# Designing a minibinder against plant Mediator subunit 9

The target was Mediator of RNA polymerase II transcription subunit 9, from Mesangiospermae.

Target sequence: MVLLFVFFLLYQLVTRLGDAIATGTRDQAFDALVEELTSQFARSQQLLNSISGTLSSKSVTVEGQMQSLEETRQLLDQRKDLIAKYKSSVEDLLKGDPTR

Starting binder sequence: DVAKALLKAAKKAAKKLSSSDLSKLTKLAGEIAKKFNLAGKIAENVGEDDPELIEEAAEILDQLGDLVAQFIEIVRKAEEEEEEED

Folding the sequences together gives this model.
């Protein structure tokens, strides 16, 4: 679920970057897209590293379980934010950009 | 879909670049599209509880970041040269 949203969001950003280049968008708008894309790649990598750490941390100790719960909560918060951005991107896609 | 958008963008941007840079942009666009297709298939098959599949997805994400960064760098070179000529 989170992986699908991560890659779909990145897919949408790259598509918008390509469209901006094709239309000859101003340098500032292009730079803003690049910064957003770079930031999303970095956040996505941190998210996947956190999920991987949670899944690899099989611990019978209370400290290990509490750490896993805390990481899961952070992932849920990030998922809520990604879902909101995903819904906005889908609405923009349906309005202005035909897909096959 | 993303491949078509990137190829269009590469051709428009590469009008100001050499054919070597155009070839690089075209190759990068294809590689990016392939990685997105692979990532999508992995994401559809994983329940987010499989650490091996999560690790594969992270590797693809890293590869995507590198490919997109190279694509952007070449495009920025084209825009910098355009501004110098103007």

All structures and binding effects described here were computed, not measured.

## The third helix and the loop before it

The first trial was E48Y+F71I+I72F. The binder's loop residue E48 lay against target M1 and formed a salt bridge with target R79. On helix 3, F71 grazed target I21, and I72 rested on target L17 and V34. The variant was predicted to bind much less strongly, so the starting design remained the template for further edits. The variant could not be placed reliably on the target, leaving crowding by the new ring at 72 and loss of the salt bridge as guesses.

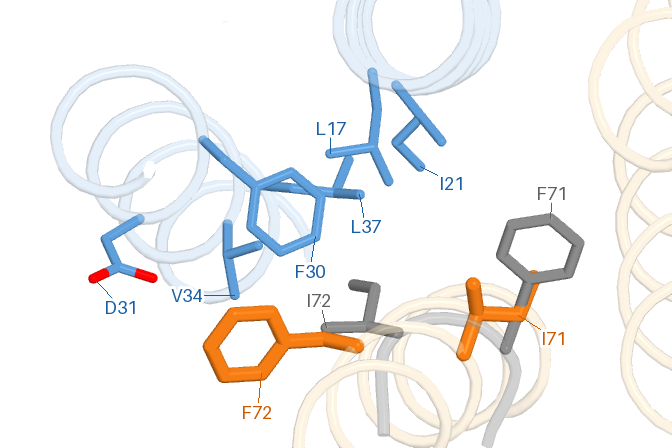
I72F and F71I overlaid on the earlier pose near target L17, I21 and V34, with old side chains gray, new ones orange and target residues blue. Dashes in these pictures mark polar contacts in a single prediction; the text counts only contacts that most of the models share.

E48L+A57M replaced the same glutamate along with a helix 3 alanine that sat against target L3 and F7. With these edits, binding was expected to decrease relative to the template. Again no trustworthy arrangement emerged, though methionine may have needed more room than the alanine's site offered.

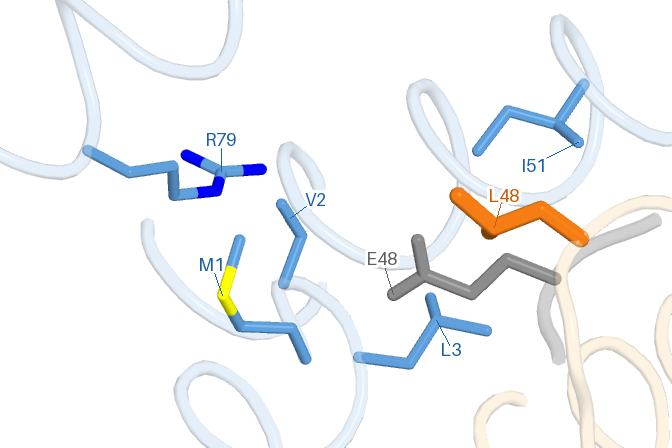
E48L with target M1, L3 and R79.

A9Q+A39F+E83Q altered all three helices. Binder A9 contacted target G18 and I21, binder A39 met target F7, and binder E83 lay near the like charge of target D27. The combination seemed strongly unfavorable to predicted binding. With no dependable model of the complex, I could only suspect that enlarging two closely fitted alanines held the helices off the target.

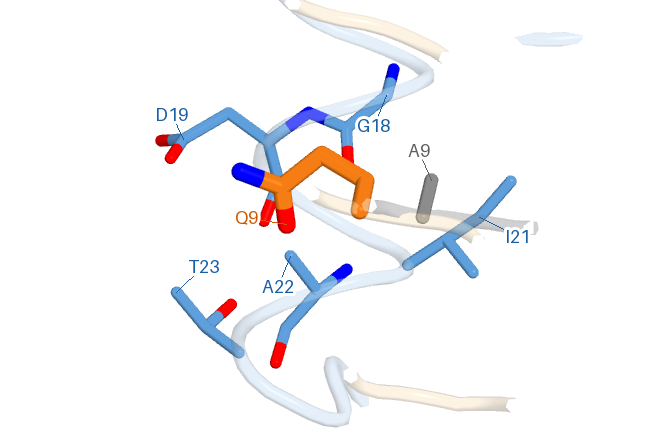
A9Q overlaid on the earlier pose, with target G18, I21 and A22.

## The middle of the third helix

In K34E+D49V+A58M, binder K34 had no lasting target contact, D49 brushed target L55, and A58 touched target L48. Here the edits kept predicted binding roughly steady and were not retained. M58 reached target N49 as well as L48, but binder L61 lost its contact with target L48, perhaps cancelling the gain.

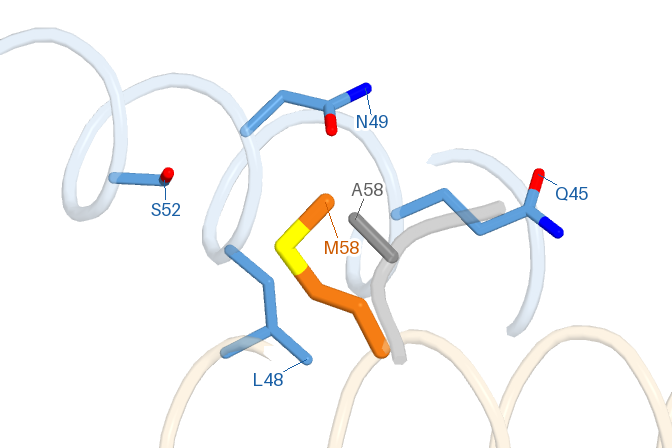
A58M with target L48 and N49.

A58K+G65E+E79F revisited the alanine beside target L48, together with G65, which skimmed target F41, and E79, which leaned on target F30. Under these edits, computed affinity went up, and the variant became the template. K58 kept its contact with target L48 and hydrogen-bonded to target N49. E65 lay against target F41 and bonded to target Q45, while F79 met target R26. Binder V2 also gained a backbone hydrogen bond to target Y11. Lysine and glutamate plausibly suited this mixed surface by offering nonpolar stems with polar tips, although no single edit could be credited.

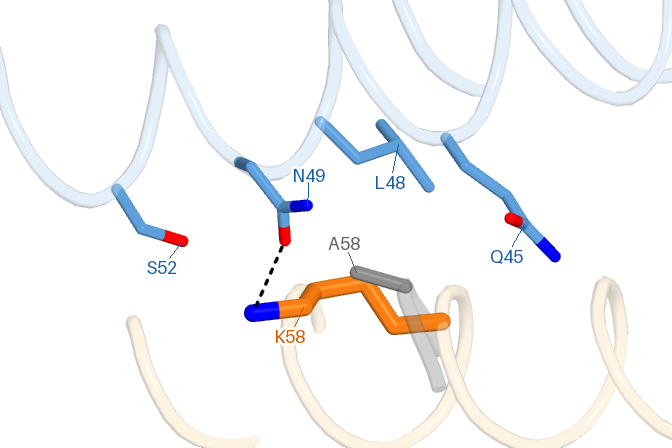
A58K with target Q45, L48 and N49.

## The first helix and the central hydrophobic face

D1S+P51E+E81A changed the binder's first residue, which lightly touched target Y11, and two helix 3 residues without persistent target contacts in this template. The variant was predicted to bind more strongly, and all three edits were carried forward. S1 met target L93, E51 just reached target S56, and A81 stayed clear of the target. These sparse contacts did not readily explain the gain.

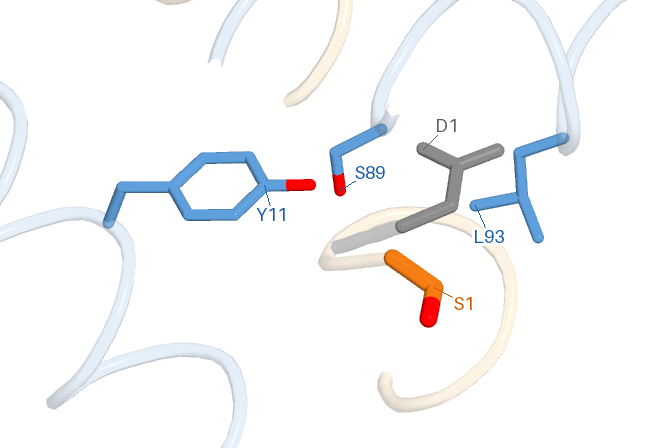
D1S with target Y11, S89 and L93, the old binder overlaid on the new pose.

Next came A5R+N45E+V68F. On helix 1, A5 sat against target T15 and G18; binder N45 grazed target R79, and V68 contacted target F41. Once these edits were made, binding was expected to decrease, so the template stood. R5 traded the alanine's packing for a salt bridge with target D19, E45 made no lasting contact, and F68 spread across target V14, L37 and F41. Backbone hydrogen bonds from binder V2 to target Y11 and from binder V46 to target R79 disappeared, suggesting that the larger side chains had shifted the binder's seating.

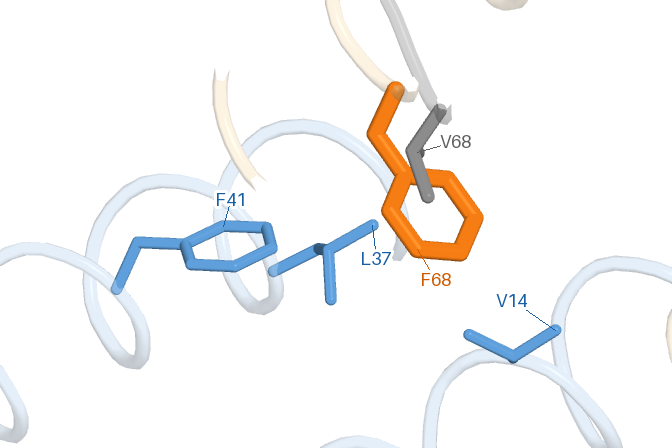
V68F with target V14, L37 and F41.

V2I+A5V modestly enlarged two helix 1 residues: V2, against target Y11 and V14, and A5, against target T15 and G18. In the model, the pair seemed favorable to binding, and it joined the template. I2 preserved the valine's contacts, while V5 added target D19. Elsewhere, binder E48 engaged target V2 and binder R76 formed a salt bridge with target D31, though binder V46 lost its bond to target R79. A little more nonpolar bulk may have improved the fit between the helices.

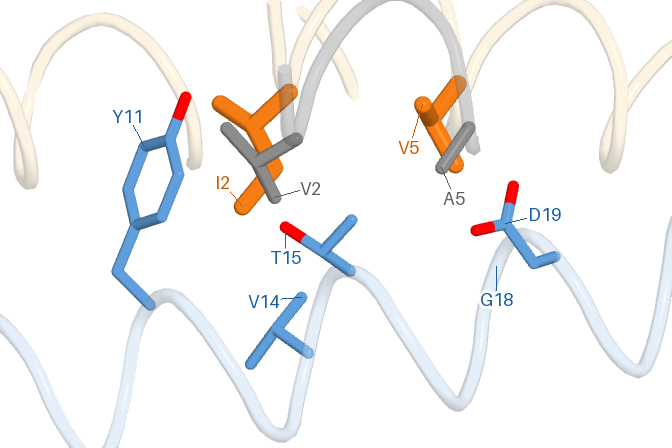
V2I and A5V with target Y11, V14, T15, G18 and D19.

V5R+F36Y+E83D replaced that new valine over target T15, G18 and D19, the helix 2 phenylalanine on target L10, Y11 and V14, and E83, then brushing target R26. Here the edits lowered predicted binding sharply. R5 and D83 formed salt bridges with target D19 and R26 respectively, but binder E82 lost its own bridge to that arginine. Y36 hydrogen-bonded to the backbone of target L10 and Y11 and left target V14. Burying a hydroxyl in this nonpolar patch may have been costly, and arginine at 5 was again a suspect.

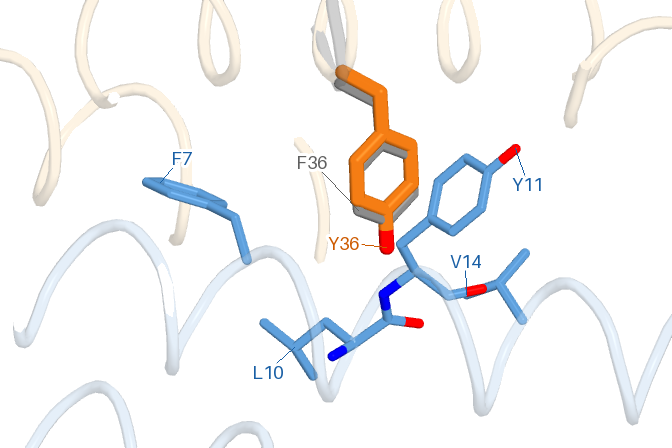
F36Y with target F7, L10, Y11 and V14.

I2W+V5K+V75M changed I2, on target Y11 and V14, the same V5, and helix 3's V75, on target I21 and F30. Under these edits, modelled affinity went down steeply. W2 touched target V14 and T15 but lost target Y11, including the backbone bond. K5 held only a salt bridge with target D19, and M75 gave up target F30. Binder L6, A9 and K12 also lost contacts, as though the added bulk had displaced helix 1.

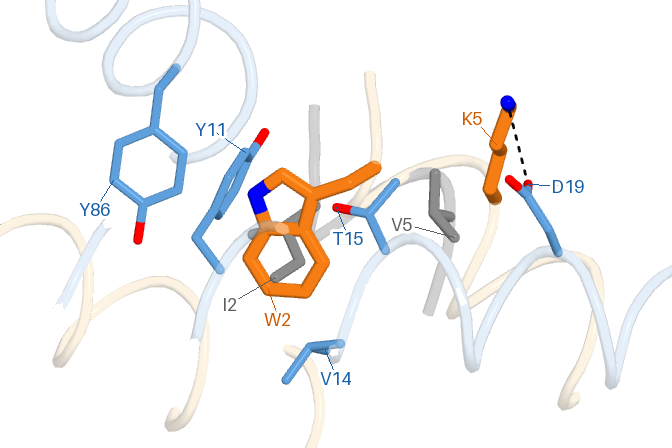
I2W and V5K with target Y11, V14, T15 and D19, the old binder overlaid on the new pose.

## The polar margins

In A39V+E55P+E65D, binder A39 faced target F7, E55 hydrogen-bonded to target S52, and E65 engaged target F41 and Q45. The variant was predicted to bind less strongly and was set aside. V39 and D65 kept their partners, but P55 lost target S52, binder E51 lost a bond to target S56, and binder E48 released target V2. Proline lacks the backbone NH used in helical hydrogen bonding and may have disturbed the start of helix 3.

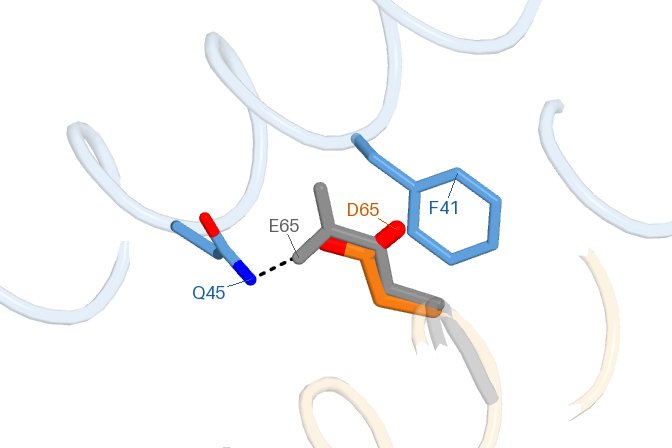
E65D with target F41 and Q45.

K12S+A13V+E80A involved K12, against target A22, its helix 1 neighbor A13, just reaching target I21, and E80, which had no regular target partner. With these edits, binding was expected to increase, and the variant became the template. S12 stayed on target A22 and hydrogen-bonded to the backbone of target I21. V13 skimmed target I21 and R26, A80 stayed clear, and binder E51 lost its bond to target S56. A short serine can secure a backbone with little loss of flexibility, a plausible but unisolated source of the gain.

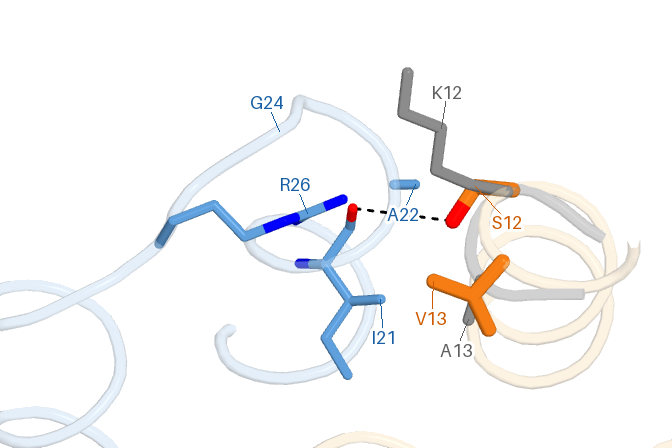
K12S and A13V with target I21, A22 and R26.

## The loop and the neighboring helix faces

K34E+E48D reversed a helix 2 charge that had no stable target contact and shortened E48, which by then only grazed target L55. The pair seemed inconsequential for predicted binding and was not kept. E34 remained unengaged, while D48 touched target V2 and bonded to its backbone. A bond so near a chain end may have been worth little.

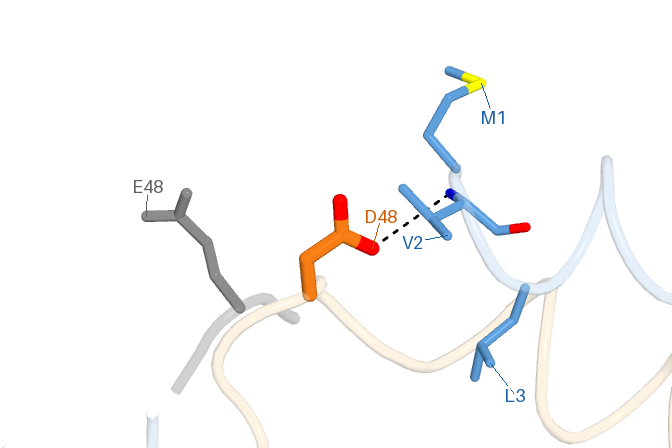
E48D with target M1, V2 and L3.

E48D+I60V combined that loop edit with a trim of binder I60, which lay on target F7. Here the edits kept computed binding steady, leaving the template unchanged. V60 still reached target F7, so the extra carbon appeared dispensable. This time D48 found no consistent partner.

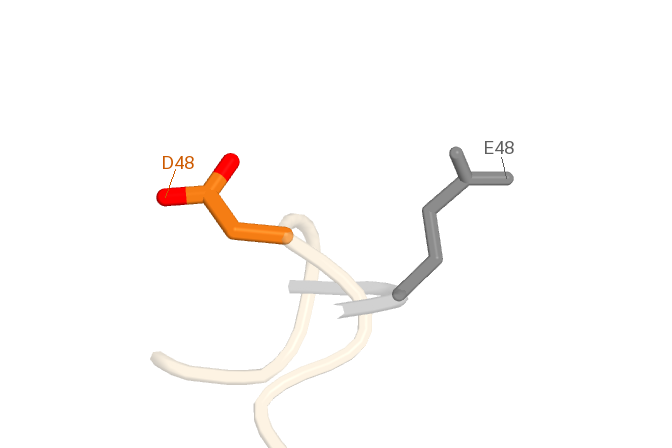
E48D with the old binder overlaid on the new pose and no target residue near enough to draw.

I2V+E48D+A69S joined the loop edit to changes at I2, on target Y11 and V14, and at A69, which lay off the interface. Under these edits, predicted affinity held about steady, and none was retained. Binder V2 preserved the isoleucine's contacts, D48 paired with target R79, and S69 stayed unengaged, while binder E65 lost its bond to target Q45. The shifting partners of D48 suggested a loosely held loop.

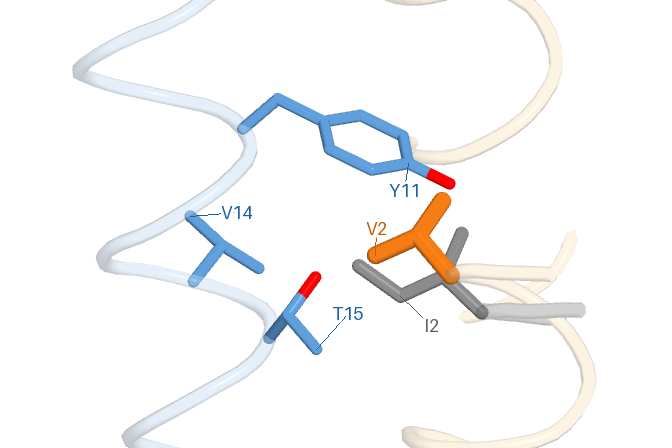
I2V with target Y11, V14 and T15.

I2V+L38I repeated the reversion beside target Y11 and V14 and changed a helix 2 leucine with no sustained target contact. The variant was predicted to bind about as strongly as the template, which stayed. I38 remained off the target, and binder I54 lost target S52. Binder V2 again kept the packing and backbone bond, so either branched residue appeared adequate.

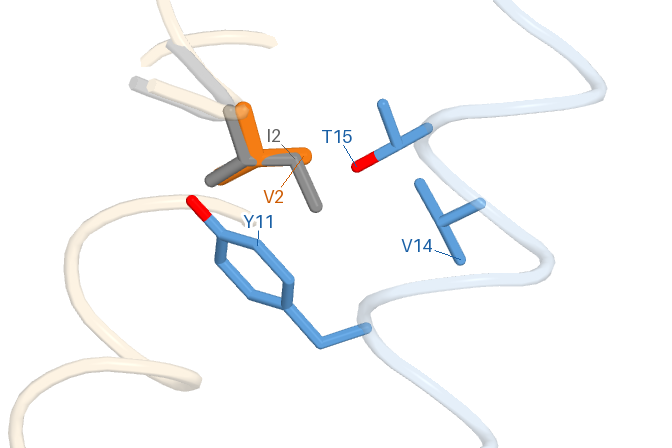
I2V beside target Y11, V14 and T15.

E48D+L64R+E83M combined the loop edit with changes to L64, seated on target F7 and F41, and E83, near the like charge of target D27. Once these were included, binding was expected to fall far below the template's. R64 still lay against both rings, D48 made only glancing contacts, and M83 made no lasting ones. Binder I2 lost its bond to target Y11 and its contact with target V14, and binder V5 left target D19. Since E48D had been tolerated repeatedly, a charge buried at 64 was the likeliest cause.

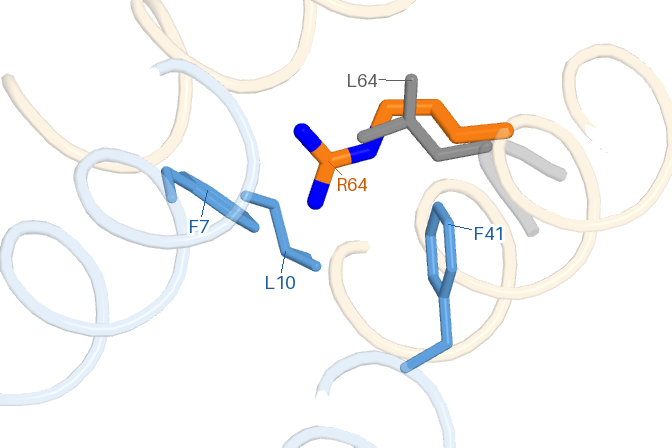
L64R with target F7, L10 and F41.

V5A+V46G+D50E changed V5, over target T15, G18 and D19, and two loop residues: V46, on target L3, and D50, brushing target L55. The set seemed to matter little for predicted binding and was not adopted. A5 kept only target T15, G46 lost target L3, and E50 still skimmed target L55. The lost contacts were apparently not essential, and because reversions at both 2 and 5 had now been tolerated, the earlier V2I+A5V gain could not be assigned to either edit.

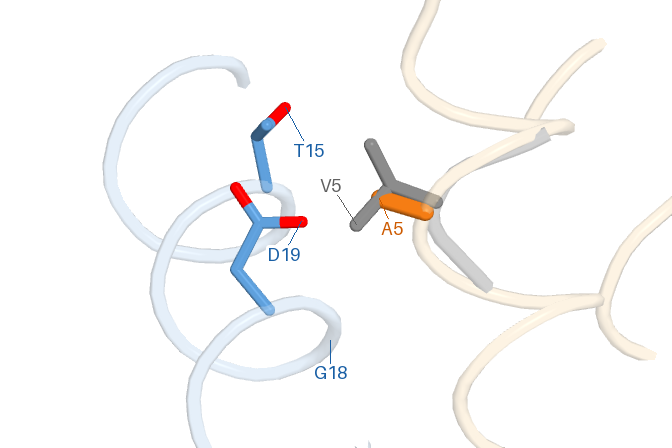
V5A with target T15, G18 and D19, the old binder overlaid on the new pose.

## The whole interface

The best design came from the twelfth trial and was predicted to bind far more strongly than the start, with a confidently modelled interface. It carried A58K+G65E+E79F, D1S+P51E+E81A, V2I+A5V and K12S+A13V+E80A.

Final binder sequence: SIAKVLLKAAKSVAKKLSSSDLSKLTKLAGEIAKKFNLAGKIAENVGEDDEELIEEAKEILDQLEDLVAQFIEIVRKAFAAEEEED

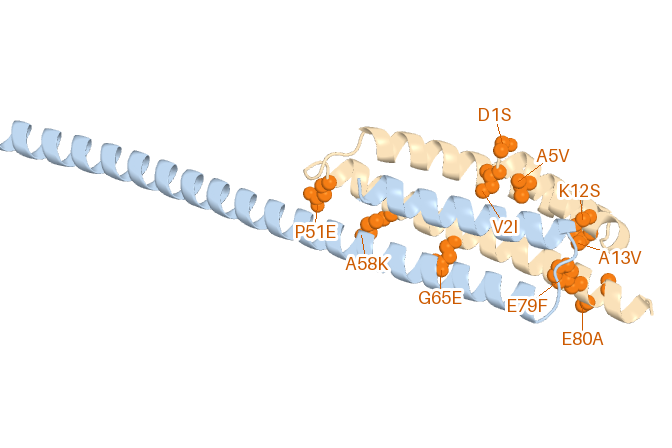
The final complex, with the target pale blue, the binder pale orange and side chains that differ from the start as orange spheres.

The predictions favored a nonpolar core with closely matched side-chain sizes. Binder L61, L64 and V68 covered target F41, with the two leucines also on target F7. Binder F36, L6 and an isoleucine or valine at 2 gathered around target V14. Farther along, binder I72 met target L17 and V34, and binder V75 and F79 covered target I21 and F30. Alanine remained the choice at binder positions 9, 39 and 57, and valine or alanine suited position 5.

Around that core, the favored designs offered hydrogen bonds: serine at 12 to the backbone of target I21, lysine at 58 to target N49, and glutamates at 55 and 65 to target S52 and Q45. The loop tolerated several substitutions.

Although the edits always came in groups, the predictions argued against long cationic residues at binder position 5, tryptophan at 2, tyrosine at 36, proline at 55, arginine at 64, and extra bulk at 9, 39, 57, 68, 72 or 75. They favored polar contacts that left the packing intact over salt bridges gained at its expense.